# Designing a minibinder against ribonuclease VapC

The target is ribonuclease VapC from Glycomyces.

Target sequence: MIVLDTNVISEISNPNGNERVYTWFGYLSKRKTAVTAVTVGEAWEGIVRLDEGARRKRLTDDFEGMLQEFFSGRVLPYDHAAAQHYAIISVKRSAAGLPIDKPDAQIAAICAARGFTLATRNIKDFIGTGIELINPWE

Starting binder: SKYREILSLFEGEEDIDLGEVKEVEELKEELLKALKNGDKKKAKKVAKKLIKKAKKFKDEGYEEYSDNIYFYVPVLFWAFRPQ

Backbone model:
């Protein structure tokens, strides 16, 4: 299972996206891709910050459509197992002098609890979390 | 070969005919090119060919490669949707 973070989802949703990322994406399957509830929450937060109006409504409709079409049943929760992994990751990174942002630690924890790979542009943000990482841009 | 390497990504489906893998992968490239060029009629035509291939693979028990095609097509149409 490969978990897509926000920057990967944004890239494959963009008509001007990087061709290397599209090529990598062309080898995935629907059943082997997922997104975390943390990433979904970040995306909703960005939409909710917009003033009410046509743009916010369009982005809301687009995002709901994307979730239903591509990730129905594969929005991964931040559950008890993930919370246990979060504590380990957070403490280990802090002890190493490389503190990890809470949302990133939660994403890594969801992946670690399930043994899933994370696809991200920002590999360096996740080094030392103990999860397998892929950078589709490289 | 390139197509054998691609097929190795789909565990348990290594016996798919490499000629069929080549046809699918070329159609994927055609779809991307048609969408980048704004050729919606060609993109829809190529997508129909890809979906027909995906249905055939699924009927033959090649669920992983079929699922890949069923994911690739709508994601690309999503990416090139009217902005």
């Amino acid at each position: 299972m490969i978990v897509l973070d926000t920057n990967v989802i944004s890239e494959i949703s963009n008509p001007n996206g990087n061709e290397r990322v599209y090529t990598w994406f062309g080898y995935l399957s629907k059943r082997k891709t997922a997104v975390t509830a943390v990433t979904v929450g970040e995306a909703w937060e960005g939409i909710v910050r917009l003033d009410e109006g046509a743009r916010r409504k369009r982005l809301t409709d687009d995002f709901e459509g994307m979730l239903q079409e591509f990730f129905s049943g594969r929005v991964l929760p931040y559950d008890h197992a993930a919370a246990q992994h979060y504590a380990i990751i957070s403490v280990k990174r802090s002890a190493a002098g490389l503190p990890i942002d809470k949302p990133d630690a939660q994403i890594a924890a969801i992946c670690a609890a399930r043994g899933f790979t994370l696809a991200t542009r920002n590999i360096k943000d996740f080094i030392g979390t103990g999860i397998e990482l892929i950078n589709p841009w490289e | 070969s390139k197509y054998r390497e691609i097929l190795s990504l789909f565990e348990g489906e290594e016996d798919i005919d490499l000629g069929e893998v080549k046809e699918v992968e070329e159609l994927k490239e055609e779809l991307l090119k048609a969408l980048k060029n704004g050729d919606k009629k060609k993109a829809k035509k190529v997508a129909k060919k890809l979906i027909k291939k995906a249905k055939k693979f699924k009927d033959e028990g090649y669920e992983e490669y079929s699922d890949n095609i069923y994911f690739y097509v709508p994601v690309l149409f999503w990416a090139f949707r009217p902005q």

All structures here are computational predictions, and every outcome is calculated from the modelled interface rather than measured.

## Trial 1: I6L/F71S

Problem: How does the starting binder, our first baseline, fare with I6L/F71S?

Solution: The pair is disfavored by the calculation, and the binder cannot be placed reliably. In the baseline, I6 of helix 1 touches target Y27, while F71 of helix 4 lies against target F25, S29, K30, T33 and F70. Leucine resembles isoleucine, so losing the ring to a small, polar serine is the likelier cause.

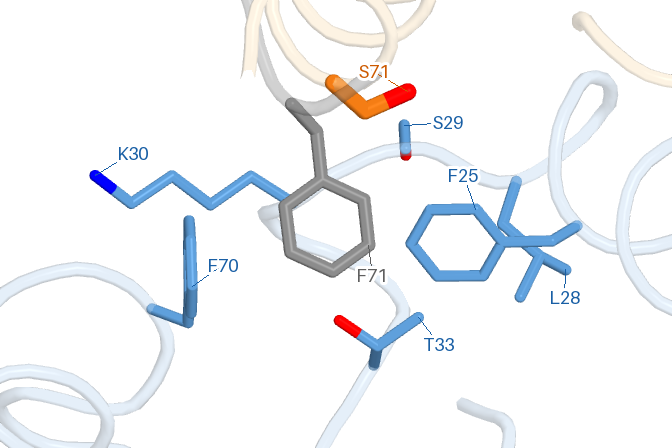
F71S near target F25 and F70, overlaid on the earlier pose, with the old side chain gray, the new one orange and target residues blue. Here and below, any dashes link polar atoms that lie close in one sampled model; the text goes by what most predictions agree on, which may be fewer bonds.

## Trial 2: D67N/N68K

Problem: What does D67N/N68K do in helix 4?

Solution: The calculation disfavors it, leaving the binding mode uncertain. Baseline D67 forms a salt bridge with target R31, and N68 hydrogen-bonds to the backbone of target G26 and L28. The changes remove an acid and add a base beside a positive loop, which may explain the result.

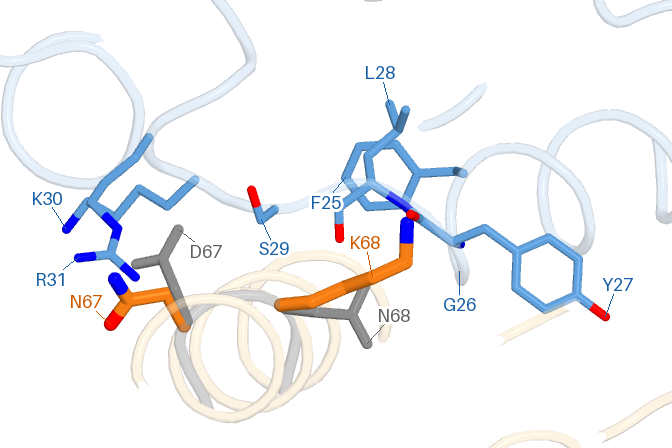
D67N/N68K overlaid on the earlier pose, near target G26, L28 and R31.

## Trial 3: E64A/W78L

Problem: How does E64A/W78L compare with the baseline?

Solution: It is disfavored, with no dependable placement. E64 pairs with target R31 and K32, while W78 hydrogen-bonds to target S13 and covers D62, M66 and F70. Alanine has no charge, and leucine lacks the indole's breadth and hydrogen-bond donor, so either loss could matter.

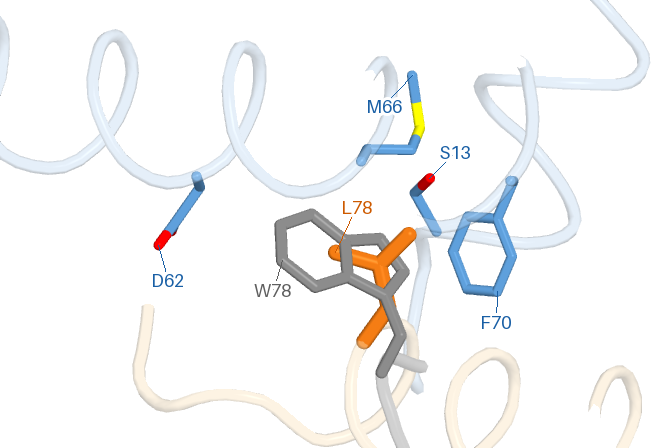
W78L with target S13, D62, M66 and F70.

## Trial 4: D67E/F71H/F80Y

Problem: What follows from D67E/F71H/F80Y?

Solution: The calculation is indifferent, so the baseline stays. H71 keeps a ring against target F25 and F70 and adds a hydrogen bond to the F25 backbone. E67 only grazes target R31, and Y80 gives up target P15 to brush E19. Gains and losses may cancel.

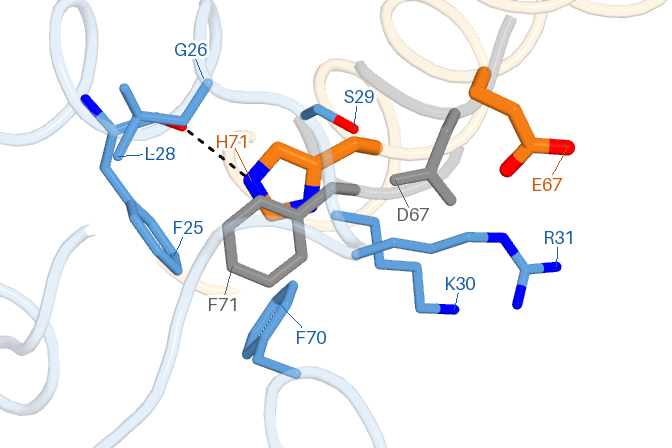
F71H and D67E with target F25, R31 and F70.

## Trial 5: E64L/D67Q/Y72R

Problem: How does the binder respond to E64L/D67Q/Y72R?

Solution: This set is strongly disfavored, and its position on the target is unresolved. Both acids that pair with target R31 disappear, and arginine replaces a tyrosine resting on target G26. A more positive helix plausibly suits this basic region poorly.

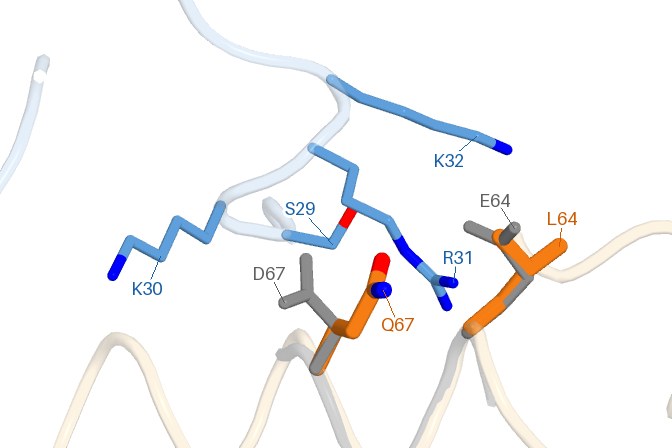
D67Q and E64L overlaid on the earlier pose, near target K30, R31 and K32.

## Trial 6: D67Q/F80W

Problem: What is the effect of D67Q/F80W?

Solution: The calculation disfavors the pair and finds no trustworthy arrangement. Glutamine cannot keep the salt bridge to target R31, and tryptophan adds bulk where F80 meets target P15. Every variant neutralizing position 67 has been disfavored, though always alongside other changes.

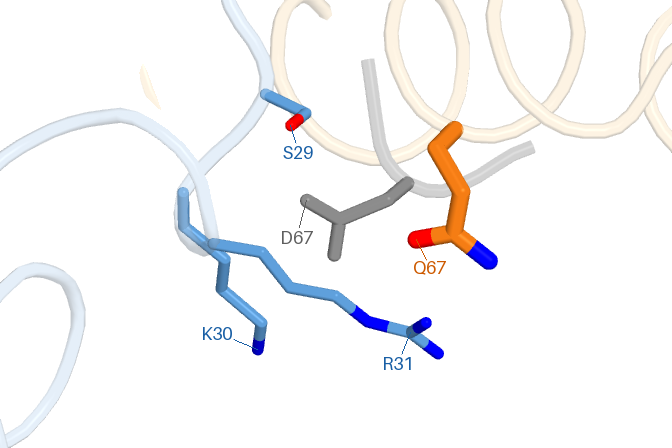
D67Q with target S29, K30 and R31.

## Trial 7: L9I/P74V

Problem: How does L9I/P74V fare, with changes in helices 1 and 4?

Solution: It is favored and becomes the baseline. P74 touches only target F70, whereas V74 also reaches E69. Removing proline restores a backbone NH, which may steady helix 4. Binder residues 6 and 9 leave target Y27, and E25 and K28 of helix 2 settle against it. Neither change is tested alone.

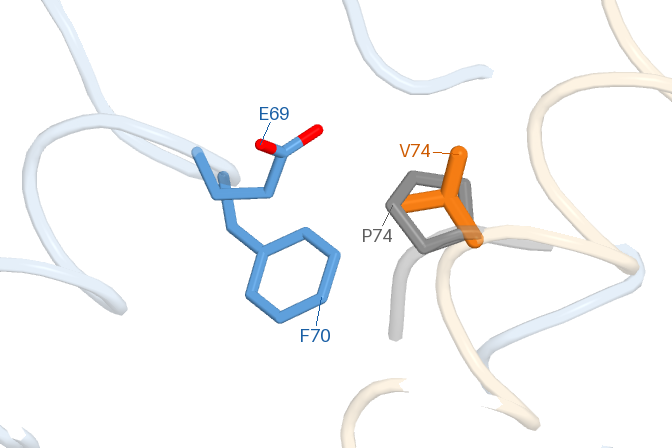
P74V with target E69 and F70.

## Trial 8: E60K/V74E

Problem: What happens with the charge changes E60K/V74E?

Solution: Neither version is preferred, and V74 stays. E74 keeps contact with target F70 and forms a salt bridge with K30, but sits near the like-charged E69, so attraction and repulsion may offset each other. Position 60, in helix 3, makes no lasting target contact either way.

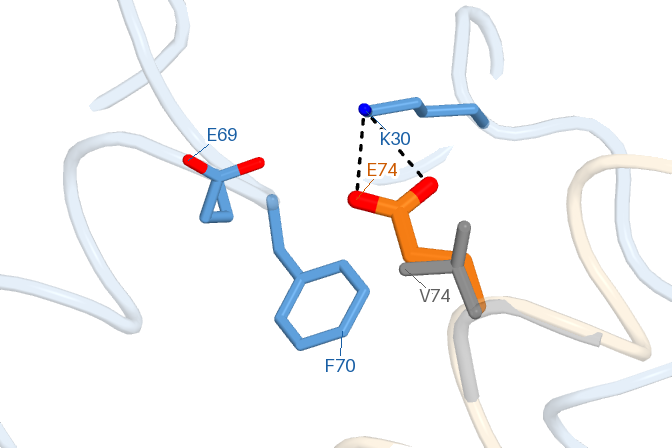
V74E with target K30, E69 and F70.

## Trial 9: L32S/F71Q

Problem: How does the polar pair L32S/F71Q compare?

Solution: The calculation disfavors it. In helix 2, S32 swaps packing on target E19 for a hydrogen bond. Q71 bonds to the backbone of target F25 and L28 but loses G26 and F70. These polar contacts apparently cannot replace the lost nonpolar surface.

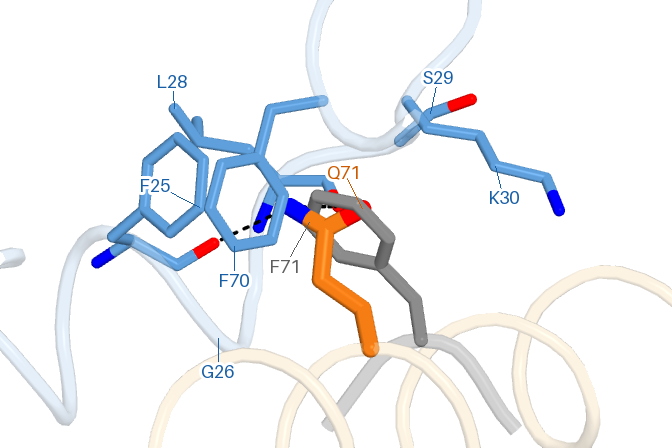
F71Q with target F25, G26, L28 and F70.

## Trial 10: E64D/A79K

Problem: What does E64D/A79K do to helix 4's fit?

Solution: The pair is favored and carried forward. K79 retains alanine's contact with target Y22, and its length lets it hydrogen-bond to the backbone of target P15 and G17. D64 pairs with target K32 as well as R31. Binder W78 also shifts from target S13 toward I12 and Y22, so the gain may have several sources.

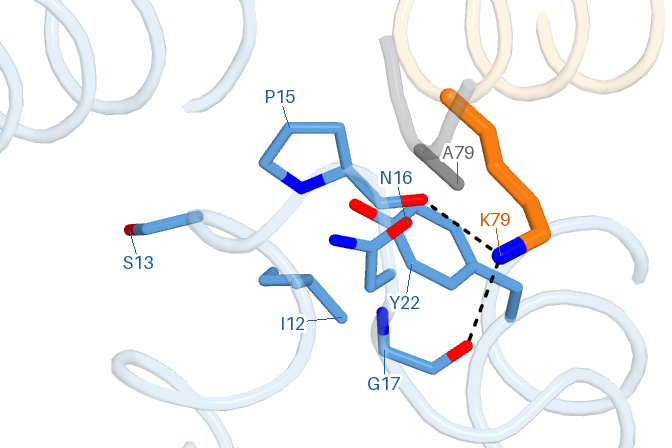
A79K with target P15, G17 and Y22.

## Trial 11: D64E/V74P/K79A

Problem: What comes of D64E/V74P/K79A?

Solution: These reversions are strongly disfavored. P74 loses target E69, A79 trades target P15, G17 and Y22 for S13, and helix 2 lets go of target Y27. E64 keeps the same salt bridges, which points toward positions 74 and 79 without separating them.

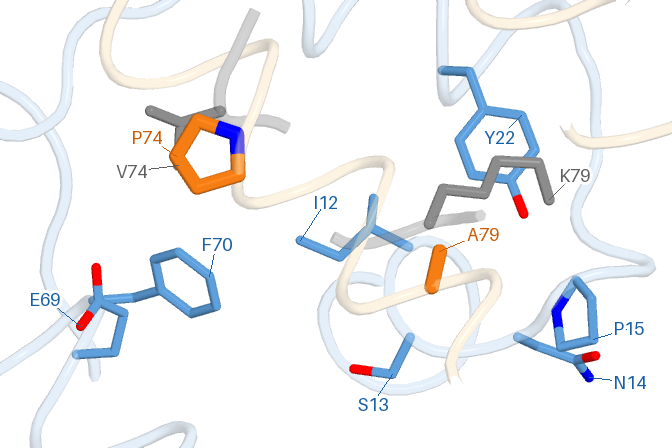
K79A and V74P with target P15, Y22, E69 and F70.

## Trial 12: L18I/K33E/V74K

Problem: How does the baseline respond to L18I/K33E/V74K?

Solution: The calculation favors all three together, giving a new baseline. K74 still packs against target E69 and F70 and adds a hydrogen bond to the E69 backbone, despite the nearby positive charge of target K30. Positions 18 and 33, in helix 2, stay off the target, though indirect contributions remain possible.

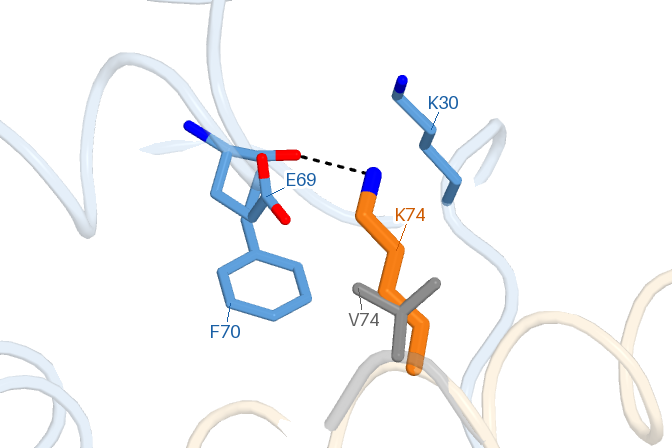
V74K with target K30, E69 and F70.

## Trial 13: V75F/R81I

Problem: What is the result of V75F/R81I?

Solution: It is disfavored. F75 keeps target Y22, F25 and F70 but exchanges G26 for I12, and binder K74 and W78 lose backbone hydrogen bonds, perhaps displaced by the larger ring. In the final loop, I81 abandons arginine's contacts with target S13 and P15 and its salt bridge to D62.

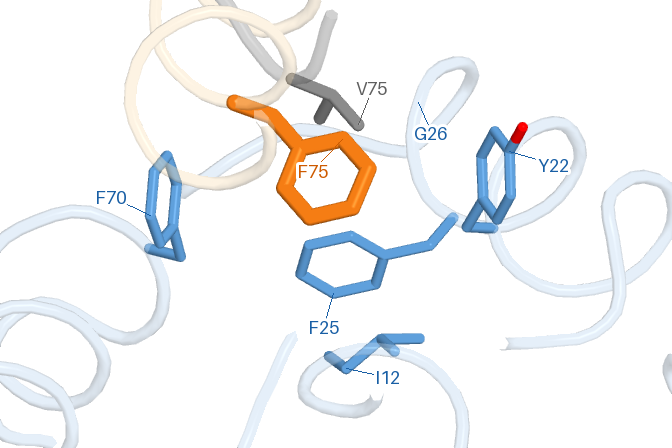
V75F with target I12, Y22, F25 and F70.

## Trial 14: L32A/K79Q

Problem: How does L32A/K79Q compare with the baseline?

Solution: The calculation rates them about equally, and neither change is kept. A32 loses target E19. Q79 loses the bonds to target P15 and G17 but still lies against Y22. Those hydrogen bonds therefore seem dispensable, although renewed helix 1 contact with target Y27 may compensate.

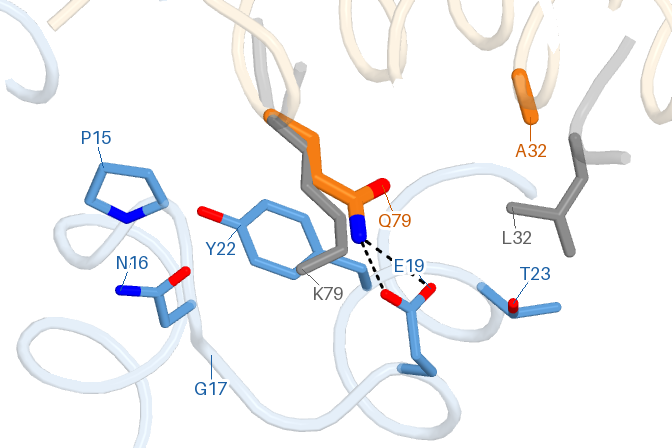
K79Q and L32A with target P15, G17, E19 and Y22.

## Trial 15: E33K/K79A

Problem: What does E33K/K79A do?

Solution: The calculation disfavors this pair. A79 touches target Y22 but loses P15 and G17, and binder W78 slips back toward target S13. Since glutamine is tolerated, side-chain length may matter at 79. A charge effect from K33, which stays off the target, cannot be excluded.

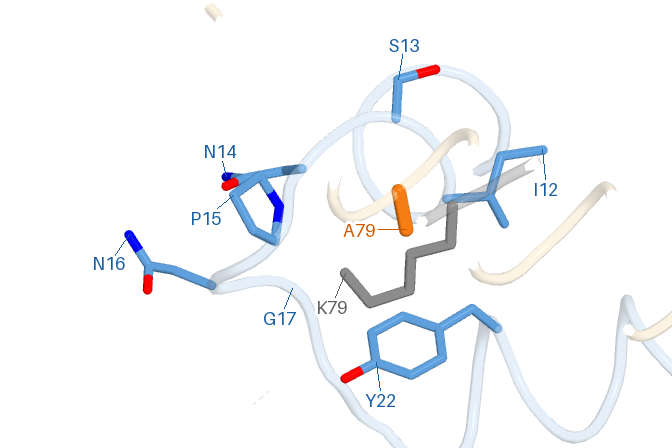
K79A with target S13, P15, G17 and Y22.

## Trial 16: K79I/R81I

Problem: How does the double isoleucine variant K79I/R81I fare?

Solution: It is neither favored nor disfavored, so the baseline stands. I79 packs against target P15 and Y22 in place of hydrogen bonding, I81 leaves the target, and binder D64 gains a salt bridge with target K30. Tolerance of R81I here suggests that V75F drives the loss in trial 13.

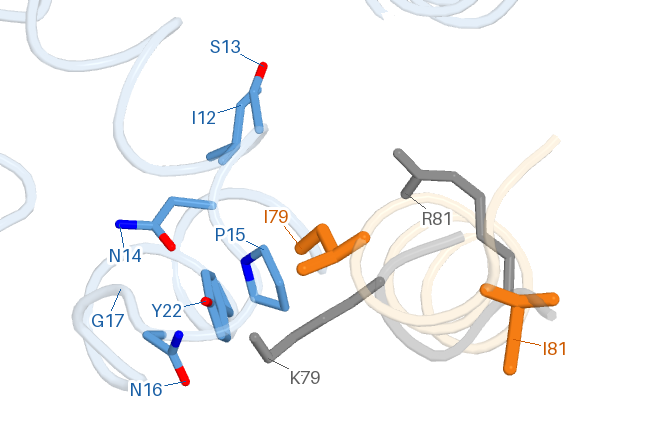
K79I and R81I with target S13, P15 and Y22.

## What this target wants

The best design comes from trial 12 and carries L9I/L18I/K33E/E64D/P74K/A79K. The calculation strongly favors it over the start and models its interface confidently.

Final binder: SKYREILSIFEGEEDIDIGEVKEVEELKEELLEALKNGDKKKAKKVAKKLIKKAKKFKDEGYEDYSDNIYFYVKVLFWKFRPQ

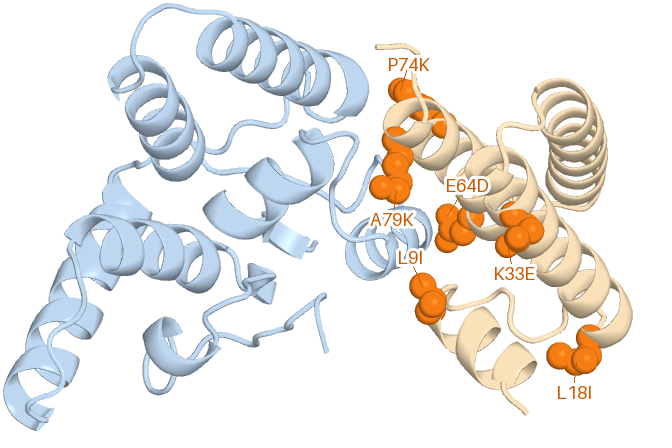
The final complex, with the target pale blue, the binder pale orange and side chains that differ from the start as orange spheres.

The predictions favor an interface centered on helix 4, with F71, V75 and W78 covering the target surface around Y22, F25, M66 and F70. Binder N68 bonds to the backbone of target G26 to L28, while E25, K28 and Y72 meet target Y27. Binder K36 pairs with target E19.

Although changes are only tested in combination, the pattern supports a ring at 71, a compact nonpolar residue at 75 and tryptophan at 78. The best design has lysine at 74, reaching target E69, and at 79, where glutamine or isoleucine also appears acceptable. R81 pairs with target D62 but seems replaceable.

The predictions argue against proline at 74, alanine at 79, and serine or glutamine at 71. They also discourage neutralizing the acids at 64 and 67 near the target's basic loop, although neither is a steady contact in the final model.